# Side-chain replacements in a minibinder against a putative response regulator

The target is a putative response regulator from Altererythrobacter epoxidivorans.

Target sequence: MVVDDEALVAWDLAYQLEDYGVAIEGPYHCLNSALEASASAIPDAAVLDINLQGTQVWPLAEHLYQNGCPILFISADADRERIRNDFPKARLLDKPVSPEQLAPFVQSL

Starting minibinder sequence: SPSSAYILNSILQSLERELQMPHVQSILIDMPDKQIKRFAQTFSDITPSEQELLYRRLLEKKEEFRRERRRQQ

This is the structural model for those sequences.
Amino acid sequence: MVVDDEALVAWDLAYQLEDYGVAIEGPYHCLNSALEASASAIPDAAVLDINLQGTQVWPLAEHLYQNGCPILFISADADRERIRNDFPKARLLDKPVSPEQLAPFVQSL
Amino acid sequence: SPSSAYILNSILQSLERELQMPHVQSILIDMPDKQIKRFAQTFSDITPSEQELLYRRLLEKKEEFRRERRRQQ
């Protein structure tokens, strides 16, 4: 699952993950569409932008994390303390994300 | 068609807003031209010729940002 409200960013992330052989669900551009999709089935992994069109990704992240979904957070302005406290097994990368930075996350799946 | 042209203009306006951000500019600069073409083709609400126009506009922006980056170095 890829969730980012910036269409070019979402497309670029999806392309990089497909190049690693990961099947992509989405990309999704808002919190509500991603919540609806994950209510039906928990994805095998998620790449989440923290800020989505003036809302934050935390309700989706909590849902996925509680269901054992591996999470990679991406942000231009990361809240590192909240991620460390509430999502200690999740990974975090700063935008822009390169293919080399995705490799550890993909390898951990 | 006139209605798909309205949709194309809406898509262009949205992408212009994204491209104001430096991290989005970097993504476009580094994106292979084939992937930019595939991105344009995901917009199913516009005609294939309008998808090609979107692709060409994104290529122009990519080259514009590459020239601007070189001037600032």
């Amino acid at each position: 699952m890829v969730v980012d409200d910036e269409a070019l960013v979402a497309w670029d992330l999806a392309y990089q993950l497909e190049d690693y052989g990961v099947a992509i669900e989405g990309p999704y551009h808002c919190l509500n569409s991603a919540l609806e999709a994950s209510a039906s089935a928990i994805p095998d992994a998620a790449v989440l932008d923290i800020n989505l069109q003036g809302t934050q990704v935390w309700p989706l992240a909590e849902h996925l994390y509680q269901n054992g979904c591996p999470i990679l957070f991406i942000s231009a302005d990361a809240d590192r303390e909240r991620i460390r406290n509430d999502f200690p097994k999740a990974r975090l990368l700063d935008k822009p994300v390169s293919p080399e930075q995705l490799a550890p996350f993909v390898q951990s799946l | 068609s006139p209605s798909s042209a309205y949709i194309l203009n809406s898509i262009l306006q949205s992408l212009e807003r994204e491209l104001q951000m430096p991290h989005v500019q970097s993504i476009l600069i580094d994106m292979p031209d084939k992937q930019i073409k595939r991105f344009a083709q995901t917009f199913s609400d516009i005609t294939p010729s309008e998808q090609e126009l979107l692709y060409r506009r994104l290529l122009e922006k990519k080259e514009e940002f590459r020239r601007e980056r070189r001037r600032q170095q």

All structures here are computed, and every effect on binding is estimated from those models rather than measured.

Variant 1. Leu15Tyr+Glu18Ile ranks worse than the starting design, which remains the baseline. Both positions lie in the binder's first helix. In the baseline, Leu15 rests against target Leu8, while Glu18 lies against target Glu6 and Ala7 and hydrogen-bonds to the backbone of Ala7 and Leu8. Isoleucine cannot make those side-chain hydrogen bonds, and tyrosine needs more room than leucine. Either could matter, but the variant has no reliable modelled position on the target, so its contacts are unknown.

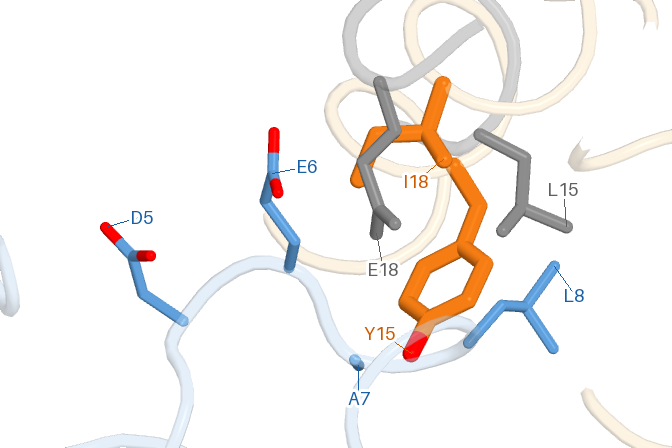
Leu15Tyr+Glu18Ile near target Glu6, Ala7 and Leu8, with old side chains in gray, new ones in orange and target residues in blue. The close-ups each come from a single predicted structure, whose polar contacts are dashed; a bond that most other predictions lack is treated as absent in the text.

Variant 2. Arg38Asp is predicted to be harmless but brings no gain, and it is not kept. Arginine and aspartate at this third-helix position both touch target Trp11. Since reversing the charge makes so little difference, this contact probably does not depend on charge in the starting design.

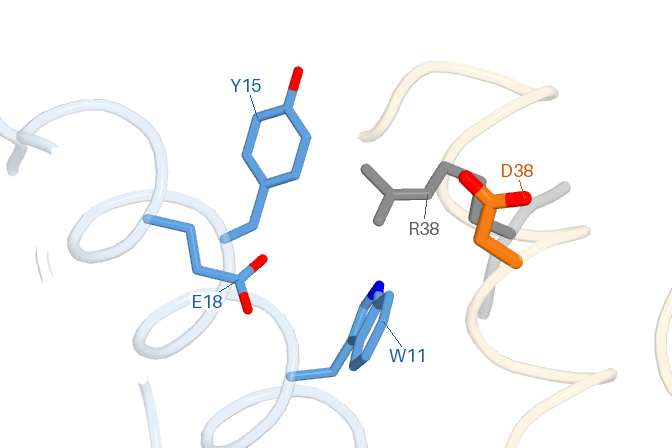
Arg38Asp with target Trp11, Tyr15 and Glu18.

Variant 3. With Gln35Pro, the modelled interaction is essentially unchanged, and the baseline stays. Gln35, also in the third helix, leans on target Tyr15 and has a backbone hydrogen bond with target Trp11. Proline preserves both, which suggests that the glutamine's side-chain amide contributes little.

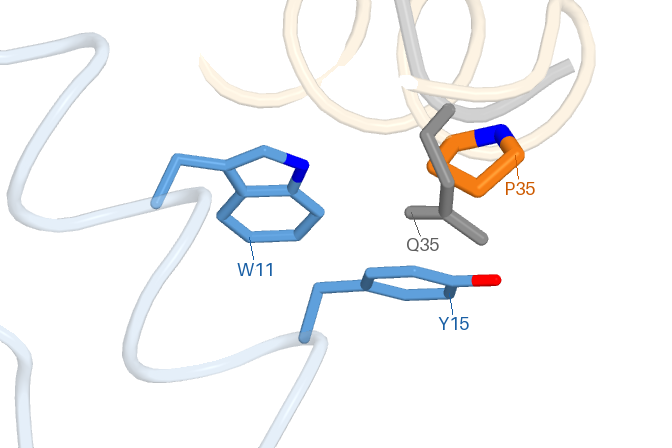
Gln35Pro beside target Trp11 and Tyr15.

Variant 4. Gln35Asn is predicted to stabilize the complex and becomes the baseline. Asparagine, shorter by a methylene group, stays against target Tyr15 but gives up the hydrogen bond with Trp11. Elsewhere in the binder, His23 gains contact with target Pro96, Met31 moves from target Trp11 to Leu8, Arg38 moves from target Trp11 to Tyr15, and Leu15 leaves target Leu8. The benefit may come from this wider resettling of the interface, since position 35 itself gains no partner.

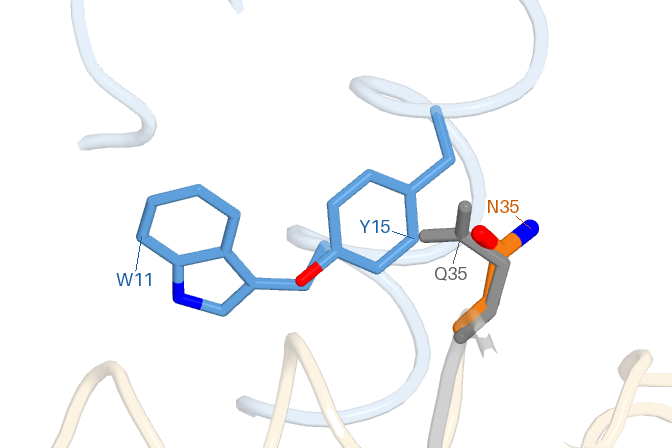
Gln35Asn beside target Trp11 and Tyr15.

Variant 5. Glu18His+Asn35Met ranks far worse than the new baseline and is dropped. Before the change, binder Glu18 touches target Glu6 and hydrogen-bonds to the Ala7 backbone, while Asn35 meets target Tyr15. Afterward, the binder cannot be placed with confidence. A ring replaces a flexible carboxylate side chain and a longer, nonpolar group replaces a small amide, so either site could fit poorly, and this pair cannot tell us which.

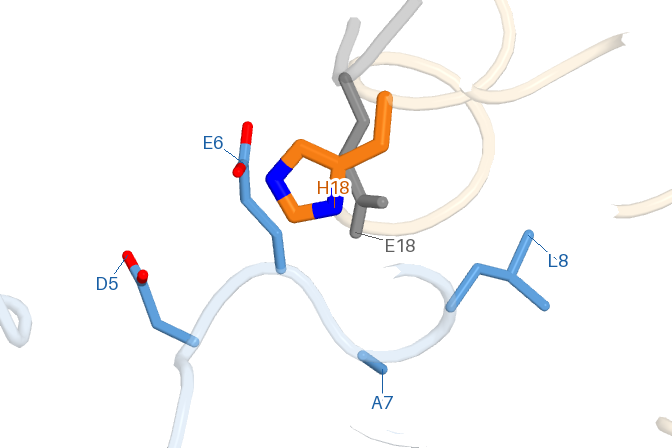
Glu18His near target Asp5, Glu6, Ala7 and Leu8.

Variant 6. Glu18Asn ranks about level with the baseline, so glutamate stays. The shorter asparagine makes no lasting contact with the target, losing both Glu6 and the Ala7 backbone. Meanwhile, binder Ile27 takes over from Val24 in touching target Leu8. The hydrogen bond from Glu18 looks important in the structure, yet it appears dispensable, or at least easily offset.

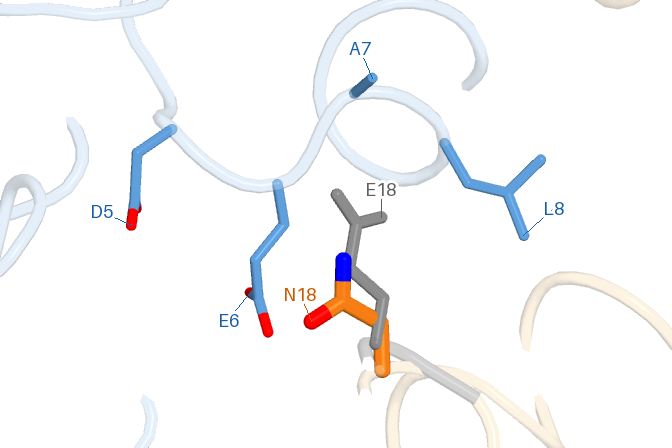
Glu18Asn near target Asp5, Glu6, Ala7 and Leu8.

Variant 7. Met21Asn+Phe39Asn weakens the modelled interaction and is not carried forward. Met21, in the loop after the first helix, lies against target Glu6, whereas asparagine there finds no consistent partner. Phe39, in the third helix, covers target Ala7, Leu8 and Trp11 and has a backbone hydrogen bond with Tyr15, but Asn39 keeps only Trp11. The binder shifts, losing the hydrogen bond from His23 to target Glu6 and the Met31 contacts with target Leu8 and Asp12. Its Leu15 and Glu18 now reach target Leu8, but Glu18 also sits near the like charge of Glu6. Removing an aromatic ring from a hydrophobic patch is a plausible cause, although neither replacement is tested alone.

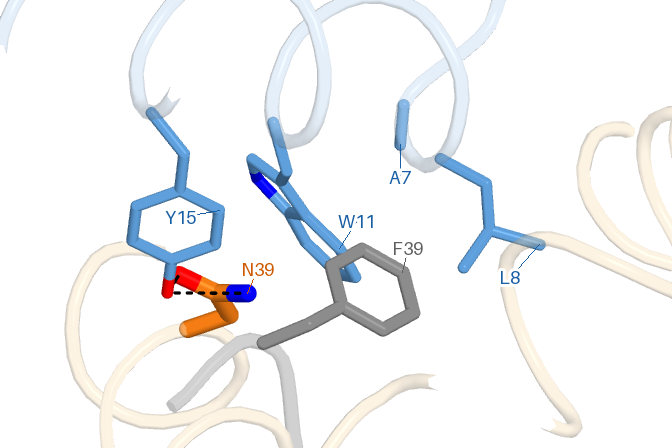
Phe39Asn with target Ala7, Leu8, Trp11 and Tyr15.

Variant 8. Glu18Tyr is predicted to be very harmful, and the baseline holds. The glutamate's contacts with target Glu6 and Ala7 give way to a model with no trustworthy binding arrangement. Asparagine loses those same contacts at no apparent cost, so the likelier problem is fitting a bulky ring against the start of the target helix.

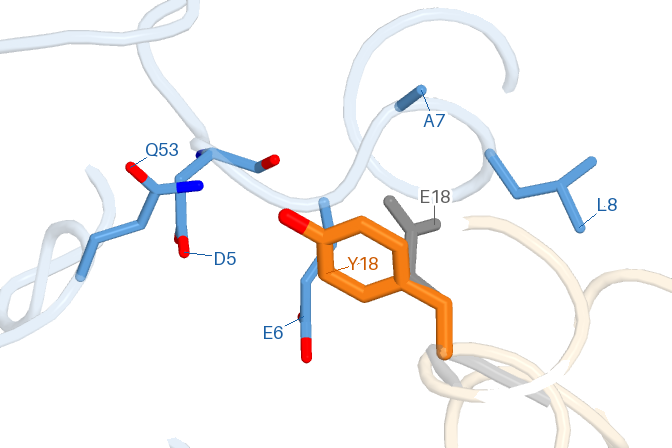
Glu18Tyr, laid onto the baseline's pose, near target Glu6, Ala7, Leu8 and Gln53.

Variant 9. Asn35Asp is predicted to destabilize the complex and is set aside. Aspartate leaves target Tyr15 and only grazes Trp11. Binder Leu15 and Glu18 gain contact with target Leu8, and Glu18 hydrogen-bonds to the Val9 backbone, but Met21 and His23 both lose target Glu6, and His23 also loses Pro96. Aspartate and asparagine are nearly the same size, which points to the added negative charge, perhaps unwelcome beside an already acidic target helix.

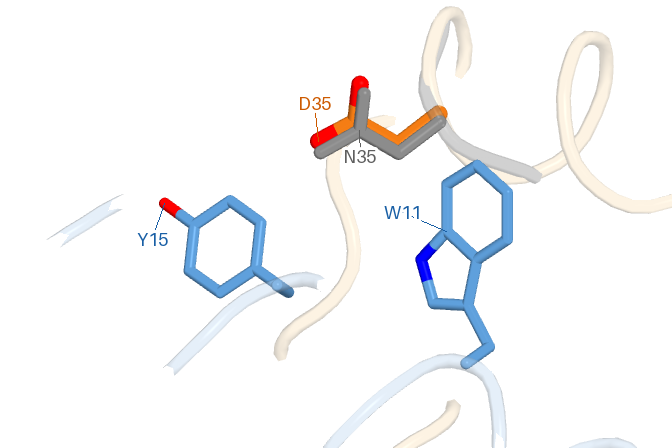
Asn35Asp with target Trp11 and Tyr15, the old binder laid onto the new pose.

Variant 10. His23Lys ranks worse, so histidine is retained. From the second helix, His23 hydrogen-bonds to target Glu6 and nestles against the target loop residues Lys95 and Pro96. Lysine loses these interactions and puts its positive charge near Lys95, while binder Met31 slips off target Leu8. Repulsion and the loss of the ring's contacts probably both contribute.

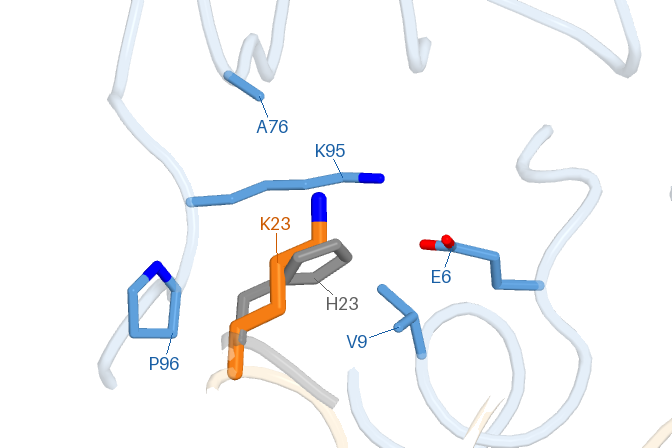
His23Lys among target Glu6, Val9, Ala76, Lys95 and Pro96.

Variant 11. Asn35Phe makes the modelled interaction much weaker and is discarded. Asparagine sits against target Tyr15, and an aromatic ring might seem a natural partner for that tyrosine, but the prediction yields no dependable placement of the binder. Since glutamine and proline are both accommodated here, phenylalanine may simply be too bulky.

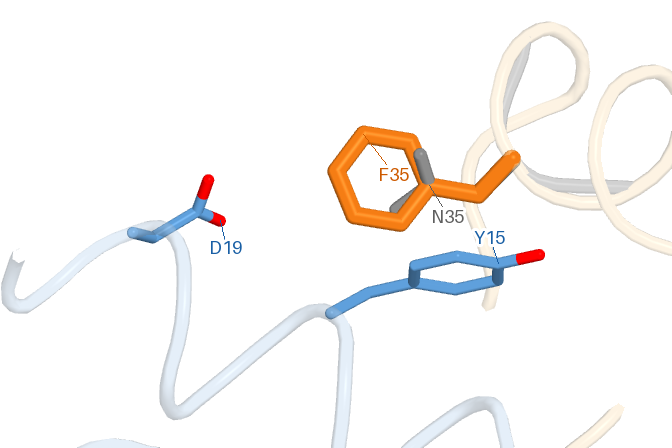
Asn35Phe, laid onto the baseline's pose, with target Tyr15 and Asp19.

Variant 12. Arg38Tyr+Phe39Gly is predicted to destabilize the complex severely, leaving the baseline as it is. In this baseline, binder Arg38 lies along target Tyr15 and forms a salt bridge with the target's Glu18, while Phe39 covers target Ala7, Leu8 and Trp11. Tyrosine cannot supply the positive charge, and glycine both removes the ring and tends to loosen a helix. The new arrangement is too uncertain to read, though the result agrees with variant 7 in suggesting that Phe39 matters.

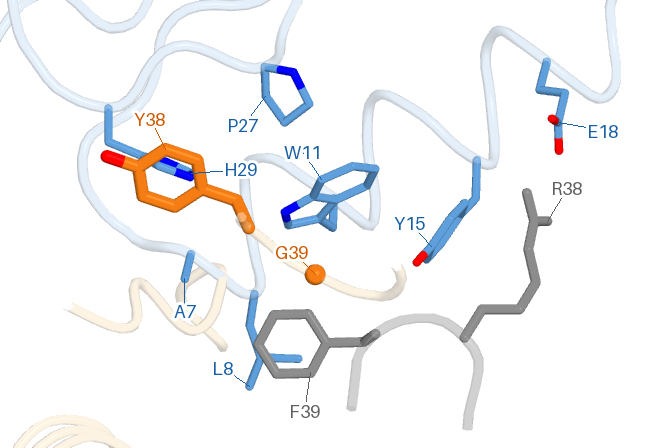
Arg38Tyr+Phe39Gly, laid onto the baseline's pose, with target Ala7, Leu8, Trp11, Tyr15 and Glu18.

Variant 13. Met21Lys+Ile27Val makes the modelled interaction much stronger, and both replacements enter the baseline. Where methionine only touches target Glu6, Lys21 forms a salt bridge with it. In the second helix, Val27 keeps the isoleucine's contacts with target Val9 and Asp12 and, despite being smaller, adds Leu8. Charge pairing and a closer fit are both reasonable explanations, and their shares cannot be separated. Compare variant 10, where a lysine just two positions along meets a positive neighbor instead of a negative one.

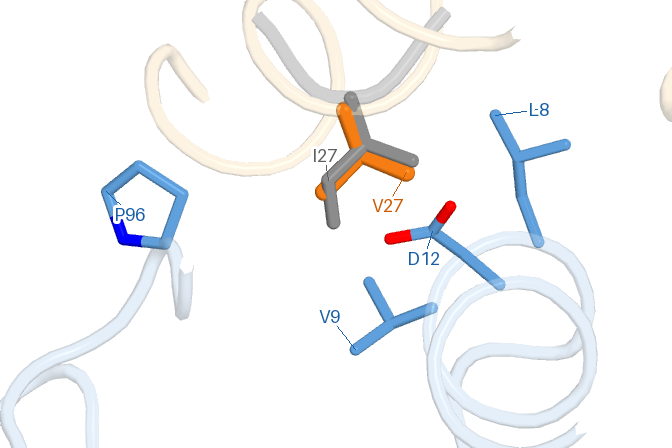
Ile27Val with target Leu8, Val9, Asp12 and Pro96.

Variant 14. Ser1Gly is predicted to be helpful and is carried forward. Neither serine nor glycine at the binder's N-terminus makes a persistent contact with the target, so the contacts do not explain the gain.

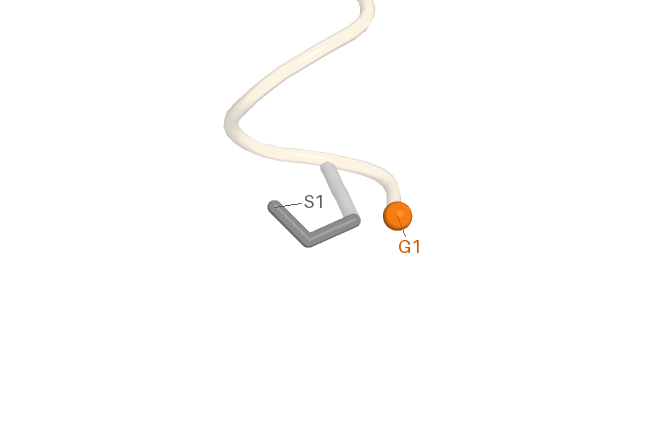
Ser1Gly, with no target residue near enough to be drawn.

Variant 15. Lys21Arg+Arg38Ser is predicted to be harmful and is not adopted. Arg21 maintains the salt bridge to target Glu6. Ser38, however, loses target Tyr15 and the salt bridge to the target's Glu18, touching Trp11 instead. Binder Met31 and Asn35 also pick up Trp11, while Thr42 loses it, Val27 loses target Val9, and Phe39 loses its backbone hydrogen bond with Tyr15. These changes make position 38 the likelier culprit, without isolating it. The tolerance of aspartate in variant 2 is compatible with this reading, because Arg38 in the starting design has no salt bridge to lose.

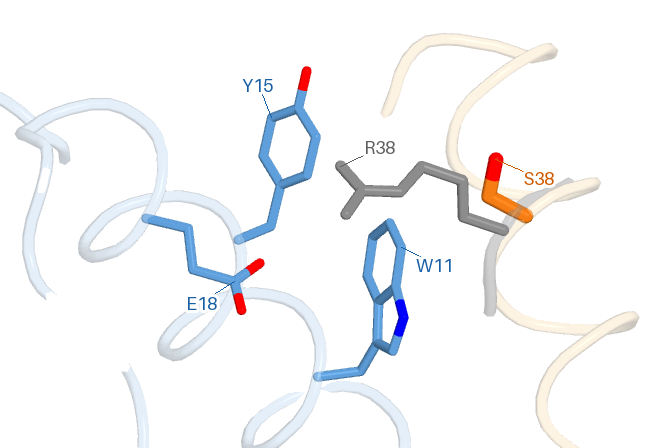
Arg38Ser with target Trp11, Tyr15 and Glu18.

Variant 16. Gln20Glu+Phe43Tyr leaves the ranking about the same, and neither replacement is kept. Position 20, in the first helix, has no regular target partner with either side chain. In the loop after the third helix, Tyr43 just brushes target Ala7, where phenylalanine has no stable contact. Binder Leu19 gains target Leu8 as Val27 and Leu28 lose it. Both replaced positions appear peripheral to the interface.

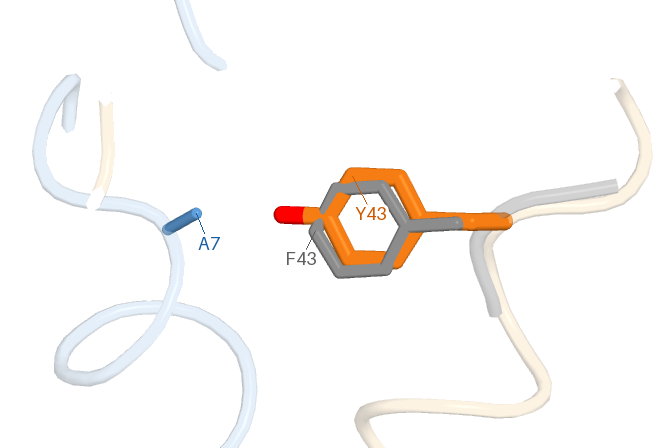
Phe43Tyr near target Ala7.

The best design overall is variant 14, which carries Ser1Gly+Met21Lys+Ile27Val+Gln35Asn. It ranks far better than the starting design, and its interface is predicted with confidence.

Final sequence: GPSSAYILNSILQSLERELQKPHVQSVLIDMPDKNIKRFAQTFSDITPSEQELLYRRLLEKKEEFRRERRRQQ

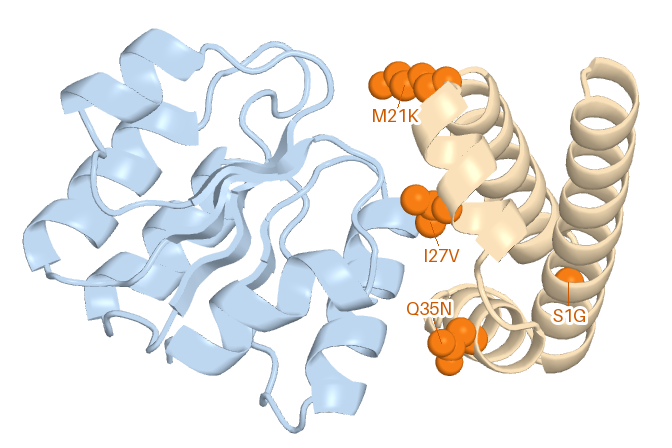
The whole final complex, with the target in pale blue, the binder in pale orange and the side chains that differ from the start as orange spheres.

The predictions favor a binder that covers the target's hydrophobic helix face, made of Ala7, Leu8, Val9 and Trp11, with nonpolar side chains. Binder Val24, Val27, Leu28, Met31 and Phe39 gather around Leu8, and Phe39 and Thr42 meet Trp11. A large hydrophobic residue at 39 appears worth keeping, although it is only ever replaced alongside another residue.

Around that patch, the models favor polar groups matched to their neighbors. These are a positive side chain at binder position 21 for target Glu6, histidine at 23 between target Glu6, Lys95 and Pro96, and a small neutral asparagine at 35 against target Tyr15. With Asn35 in place, arginine at 38 reaches the target's Tyr15 and Glu18. The support for Lys21, Val27 and Arg38 comes from paired replacements, and the preference for Gly1 remains unexplained.

The predictions disfavor a bulky aromatic ring at binder position 18 or 35, a negative charge at 35, and a lysine at 23, where it approaches target Lys95.